# Mutating a nanobody against a winged helix-turn-helix protein

The target was a winged helix-turn-helix domain-containing protein from an unclassified Actinocorallia, possibly one domain of a longer chain. The site combined a strand surface, bearing an acidic side chain and exposed hydrophobic ones, with neighbouring loops and a helix. All structures and binding effects described here were computed, and none should be taken as an experimental result.

Target sequence: MSSPERINRTSRVPPYLQLADVLRERIDALMDGELLPSISRLMAEFNVGRGVVRNALAELERDGLVVVEAGVGAFRRPRPPQAAIPAAPGDTVSTRPPTATERRYYDLPPSVSMLVLRRAGQKEDEAYPGDRTVIRITDSPG

Starting nanobody (VHH): QVQLQESGGGLVQPGGSLRLSCAASGTGANVDAMGWYRQAPGKERELVASIFSGDSKYYAESVEGRFTISRDNVKNTLYLQMNSLKPEDTAMYYCRDLVRKSWGQGTQVTVSS

Structure prediction before any mutation:
Amino acid sequence: MSSPERINRTSRVPPYLQLADVLRERIDALMDGELLPSISRLMAEFNVGRGVVRNALAELERDGLVVVEAGVGAFRRPRPPQAAIPAAPGDTVSTRPPTATERRYYDLPPSVSMLVLRRAGQKEDEAYPGDRTVIRITDSPG
Amino acid sequence: QVQLQESGGGLVQPGGSLRLSCAASGTGANVDAMGWYRQAPGKERELVASIFSGDSKYYAESVEGRFTISRDNVKNTLYLQMNSLKPEDTAMYYCRDLVRKSWGQGTQVTVSS
């Protein structure tokens, strides 16, 4: 029997990464705190082993999309409030790992990086948490 | 860092009631995804109840219908109303922030005649 979201075992991409990608789309549609299907149901739905499901969930947890909790299951991590930071043509944006202070201050998931904004003509960098920051490009400098 | 402080435990007779509280404080504290756990002597901690955004709630089978989880988002406080208490409910009860994976210090509940 075929499924539209079946894991492609001939792909060079490991099954657990393929599963993580499929689950991202479902997770985007979940409300904060909503549970994902159980590991057993995911194993059955995608015809994959327990290790594949656990590894997929671990990837999603590292990315800050879900939390896996014994006795609860996997649930959609509550989204932090989003902030928009204006930028203009000529500004640059890069990323870097957070410092220990930044990680604790923002309570960052392990895979989340800082966005570093360097405004044209300025020497100081601005750093923003990457999981809750939108850089909005405008044509009108303030 | 978030700190969790439980209160409201005590000694109660079978059939009695207790209300536990857990105050969350510190930078970024909230009660958006929280759980109550308990640990009886010689046993592992187990989930008792959890509450998520939108007030979705989960209860362990052993407490469903007897315990009620709730919260006050203004006070950043989590509650557990425990009714019809039984001796097997005797345990140290812990508050947990499910996102930050942090624990409170616990409050003892003892149910005995």

Residues are numbered sequentially along each chain, without an antibody numbering scheme. Mutations always refer to the nanobody.

In the starting model, nanobody A33, F52 and L98 gathered around target F75, while R96 and K101 formed salt bridges with target E69 and E61, respectively. This design served as the initial lead, and each variant was built on the current lead and compared with it.

## 1. A33Y/V99Q/K101N

With A33Y/V99Q/K101N, predicted binding was sharply reduced. In the lead, A33 of CDR1 lay against target F75. In CDR3, V99 rested on target R77 and P78, and K101 paired with target E61 while hydrogen-bonding to the V68 backbone. The variant could not be placed reliably. Crowding, added polarity or the lost charge could each have been responsible.

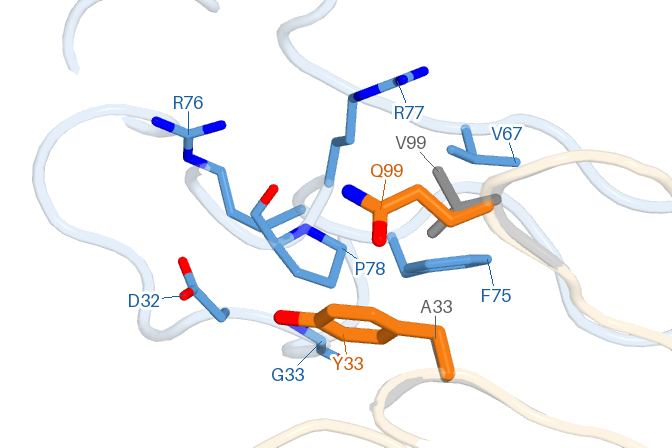
V99Q and A33Y overlaid on the lead's pose near target F75, R77 and P78, with old side chains gray, new ones orange and target residues blue. Here and below, any dashes link polar atoms that lie close in one sampled model; the discussion ignores those that don't recur across predictions.

## 2. N30S

N30S in CDR1 was expected to hurt binding. The asparagine had made no consistent contact with the target, yet with serine the binding mode became uncertain. The contacts did not explain this loss.

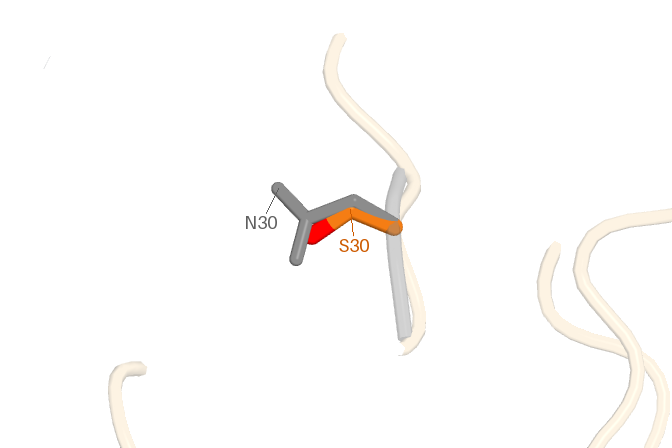
N30S overlaid on the lead's pose, with no target residue near enough to be drawn.

## 3. K101W

K101W brought a large predicted loss. Lysine had offered a flexible, positively charged arm to target E61, along with a hydrogen bond to the target V68 backbone. Tryptophan is bulky and neutral, probably a poor match for this acidic edge, and the complex had no dependable pose.

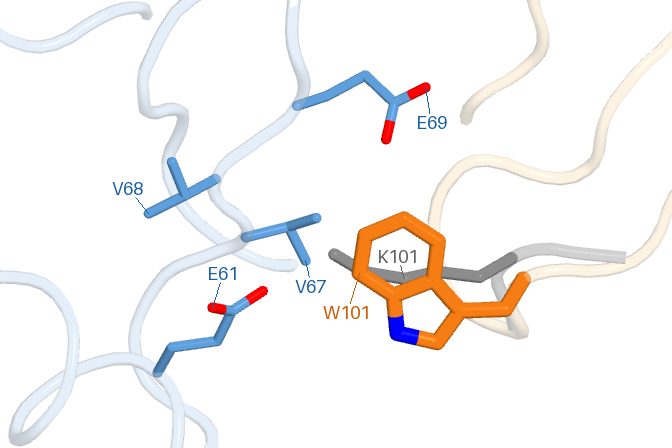
K101W overlaid on the lead's pose beside target E61, V68 and E69.

## 4. A33L/S50K/R100E

Predicted affinity decreased steeply for A33L/S50K/R100E. Nanobody A33 had sat on target F75, S50 of CDR2 had grazed target V72, and R100 of CDR3 had leaned on target D107. No clear arrangement emerged for the variant. It plausibly put bulk and charge into a hydrophobic patch and set one acid near another, but these effects could not be separated.

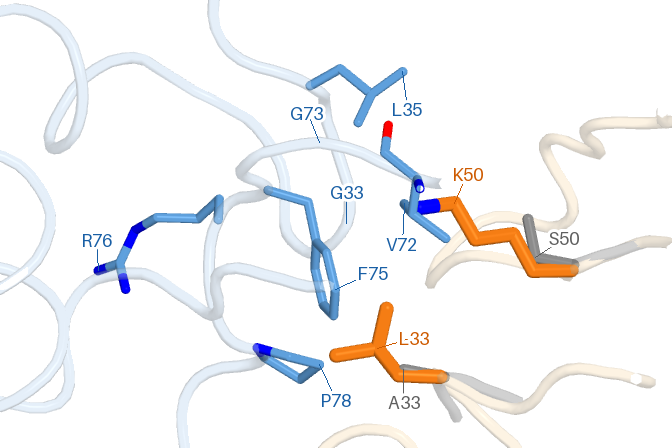
A33L and S50K overlaid on the lead's pose near target V72 and F75.

## 5. R96Y

R96Y in CDR3 was predicted to diminish binding greatly. The arginine had lain along target E69 and formed a salt bridge with it. Tyrosine can donate a hydrogen bond but cannot balance a carboxylate's charge, which may be why the variant found no convincing position on the target.

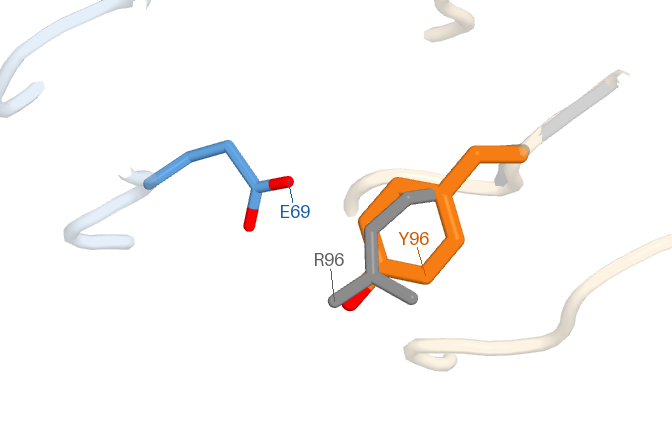
R96Y overlaid on the lead's pose next to target E69.

## 6. K101N

On its own, K101N still gave a large predicted loss, and the pose was again unresolved. Asparagine is polar but short and uncharged, so it could not reproduce the salt bridge to target E61 and might not reach the V68 backbone. Since a small and a large neutral residue had both fared badly, lysine's charge and reach seemed to be what mattered.

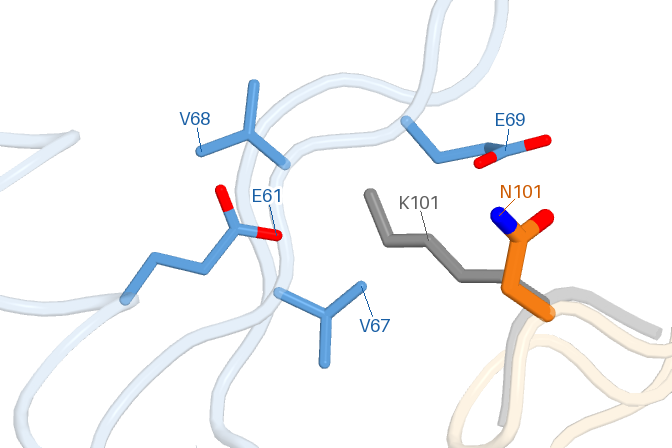
K101N overlaid on the lead's pose beside target E61, V68 and E69.

## 7. F52L/L98D/K101W

The combination F52L/L98D/K101W was expected to hurt binding severely. F52 of CDR2 had covered target G33, V72 and F75, and L98 of CDR3 had contacted target E69 and F75. The variant's placement was uncertain. An aspartate beside target E69 would likely be repelled, but K101W had been very damaging alone, so little could be concluded about the other two mutations.

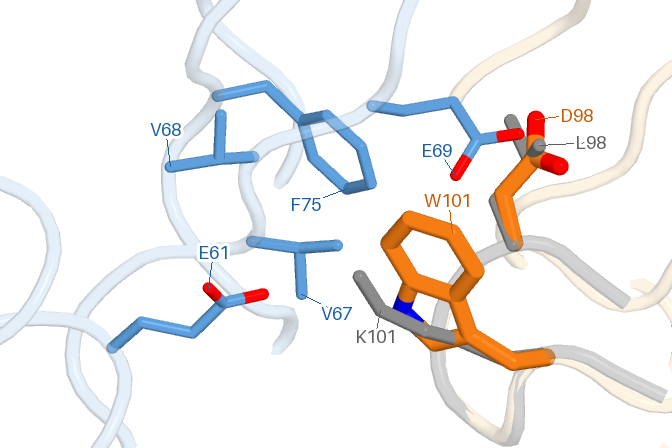
K101W and L98D overlaid on the lead's pose near target E61, E69 and F75.

## 8. D32R/S50K/F52I

For D32R/S50K/F52I, predicted binding fell far below that of the lead. Nanobody D32 in CDR1 had only brushed target P78, as S50 had target V72, whereas F52 had spanned three target residues. No trustworthy pose remained. Removing the ring and adding two long cations may have spoiled a largely nonpolar contact, though no single mutation could be blamed.

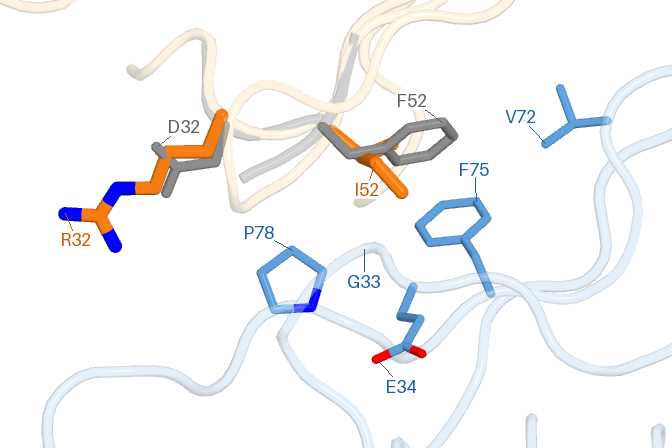
F52I and D32R overlaid on the lead's pose near target V72, F75 and P78.

## 9. D32Y

With D32Y, predicted binding was improved. Where the aspartate had scarcely met target P78, tyrosine packed against both that proline and the target's own D32. Aromatic rings suit proline surfaces, and removing a negative charge near an acidic loop may also have helped.

CDR2 adjusted too. Nanobody F52 exchanged target G33 for L35, while S53 gained contact with target M31 and traded its packing on target D32 for a hydrogen bond to that residue's backbone. Nanobody T27 lost contact with target Y105. This variant became the current lead.

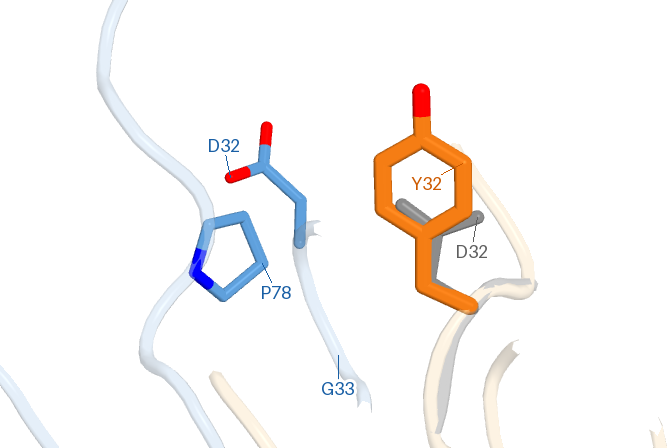
D32Y near target D32, G33 and P78, with the previous nanobody overlaid on the new pose.

## 10. Y32N

Y32N caused a steep decrease in predicted affinity. The ring that had lain on target D32 and P78 was gone, and the nanobody could no longer be positioned with confidence. Asparagine, like the original aspartate, offers little nonpolar surface, suggesting that removing the charge was not enough here.

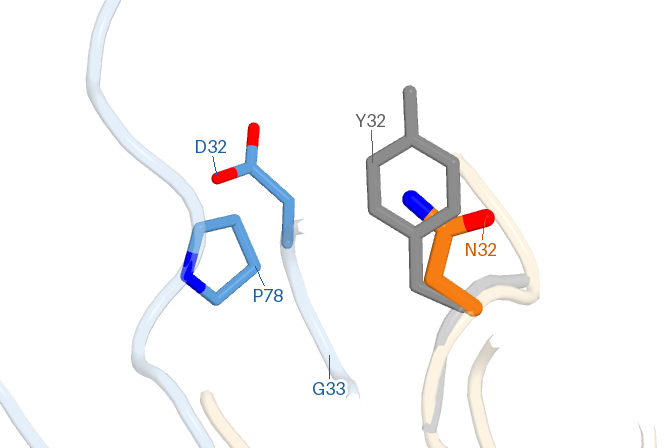
Y32N overlaid on the lead's pose near target D32, G33 and P78.

## 11. S53N/R96K/L98P

S53N/R96K/L98P produced a large predicted loss. Nanobody S53 had nestled against target M31, G33 and E34, hydrogen-bonding to the backbones of target D32 and G33. R96 had paired with target E69, and L98 had touched E69 and F75. The variant's binding mode was undefined. Lysine kept the charge, and proline may have distorted CDR3, but none of the three was tested alone.

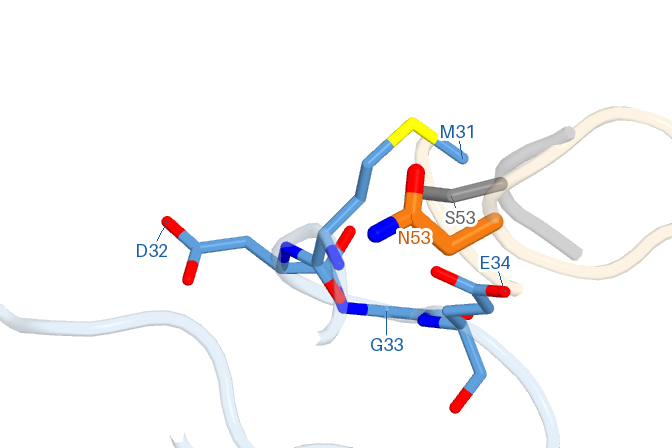
S53N overlaid on the lead's pose beside target M31, D32, G33 and E34.

## 12. Y32V/S53G/L98F

Y32V/S53G/L98F was predicted to boost binding. Valine kept the contact with target P78 but gave up target D32. Glycine retained only the main-chain hydrogen bond with target G33. Phenylalanine preserved leucine's contacts with target E69 and F75 and also reached V72.

Fuller coverage of the hydrophobic patch was a plausible explanation, although the gain belonged to the three mutations together. All were carried forward in the new lead.

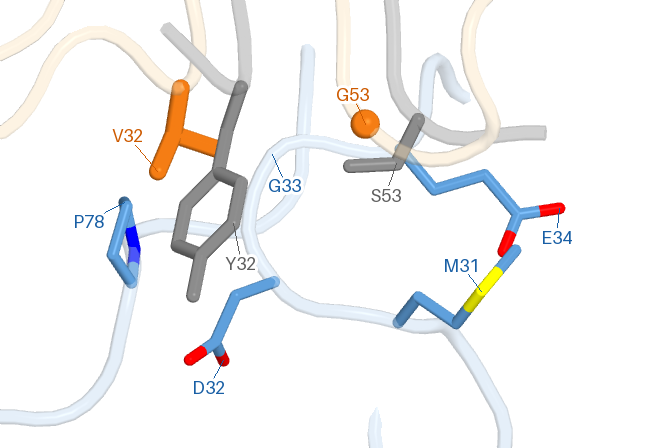
S53G and Y32V near target residues M31 to E34 and P78.

## 13. N30S/V31L/G53S

Predicted binding was essentially unchanged by N30S/V31L/G53S. CDR1 positions 30 and 31 made no persistent target contact before or after. Serine 53 recovered its packing on target M31, G33 and E34 and its hydrogen bond to the target D32 backbone, while nanobody V32 shifted from target P78 to G33.

The serine's extra contacts thus brought no net benefit, though opposing effects may have cancelled. The earlier penalty from N30S was not evident in this combination either. The current lead was kept.

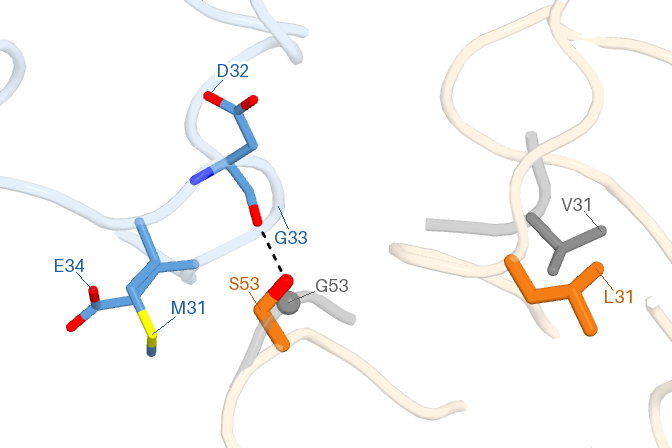
G53S and V31L, with target M31, D32, G33 and E34.

## 14. R96Y

Applied to the current lead, R96Y reduced predicted binding. This time a pose was retained, in which tyrosine made only glancing contact with target E69 in place of arginine's salt bridge. Losses in two backgrounds supported a role for that charge pair, and R96 stayed.

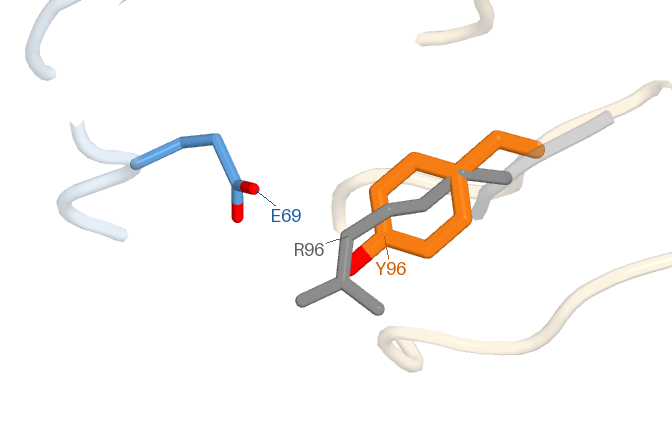
R96Y next to target E69.

## 15. S56M

S56M in CDR2 left predicted affinity about the same. Neither serine nor methionine engaged the target consistently, so the added hydrophobic surface apparently found no partner. The mutation was not retained.

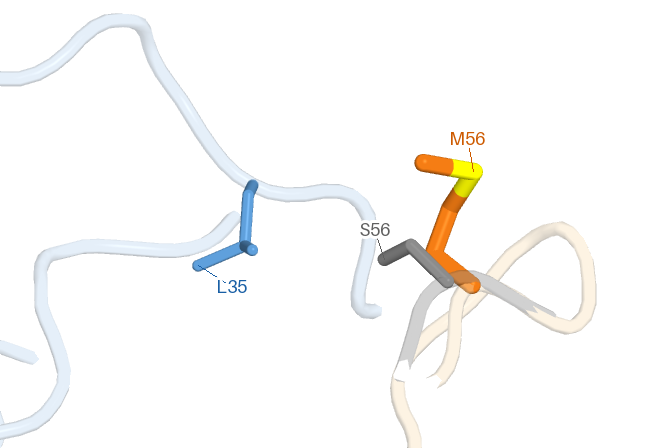
S56M, with target L35.

## The resulting design

The best design was variant 12, which differed from the start by D32V/S53G/L98F. Its predicted binding was greatly improved over the starting nanobody, and its interface was modelled with moderate confidence.

Final sequence: QVQLQESGGGLVQPGGSLRLSCAASGTGANVVAMGWYRQAPGKERELVASIFGGDSKYYAESVEGRFTISRDNVKNTLYLQMNSLKPEDTAMYYCRDFVRKSWGQGTQVTVSS

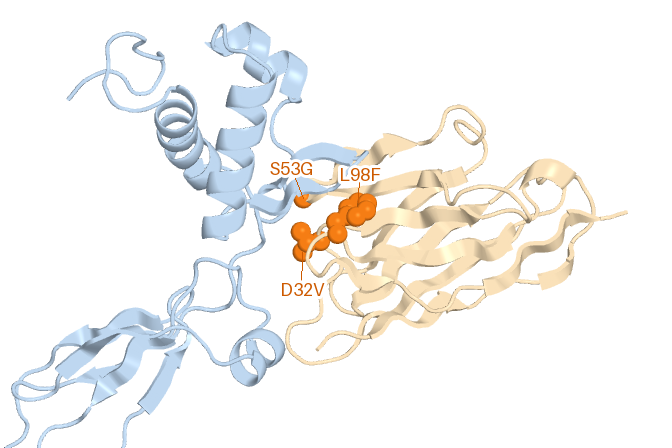
The whole final complex, with the target pale blue, the nanobody pale orange and side chains that differ from the start as orange spheres.

## What the predictions favored at this site

The predictions favored hydrophobic coverage of target V72, F75 and P78. Nanobody F52 and F98 both contacted V72 and F75, with F52 extending to target L35. The small A33 lay on F75, and V99 bridged F75 and P78. Position 32 did well with tyrosine or valine against target P78, and less well with aspartate or asparagine. At position 53, glycine sufficed for the main-chain hydrogen bond to target G33.

Beside this patch, long basic side chains were preferred at nanobody positions 96 and 101. In the final model both R96 and K101 formed salt bridges with target E69, the lysine having switched from E61 while keeping its bond to the V68 backbone.

The clearest thing to avoid was a neutral replacement for either basic residue. Enlarging A33, removing the F52 ring, or putting charge at position 50 or 98 also accompanied predicted losses, but only in combinations, so those warnings were less certain.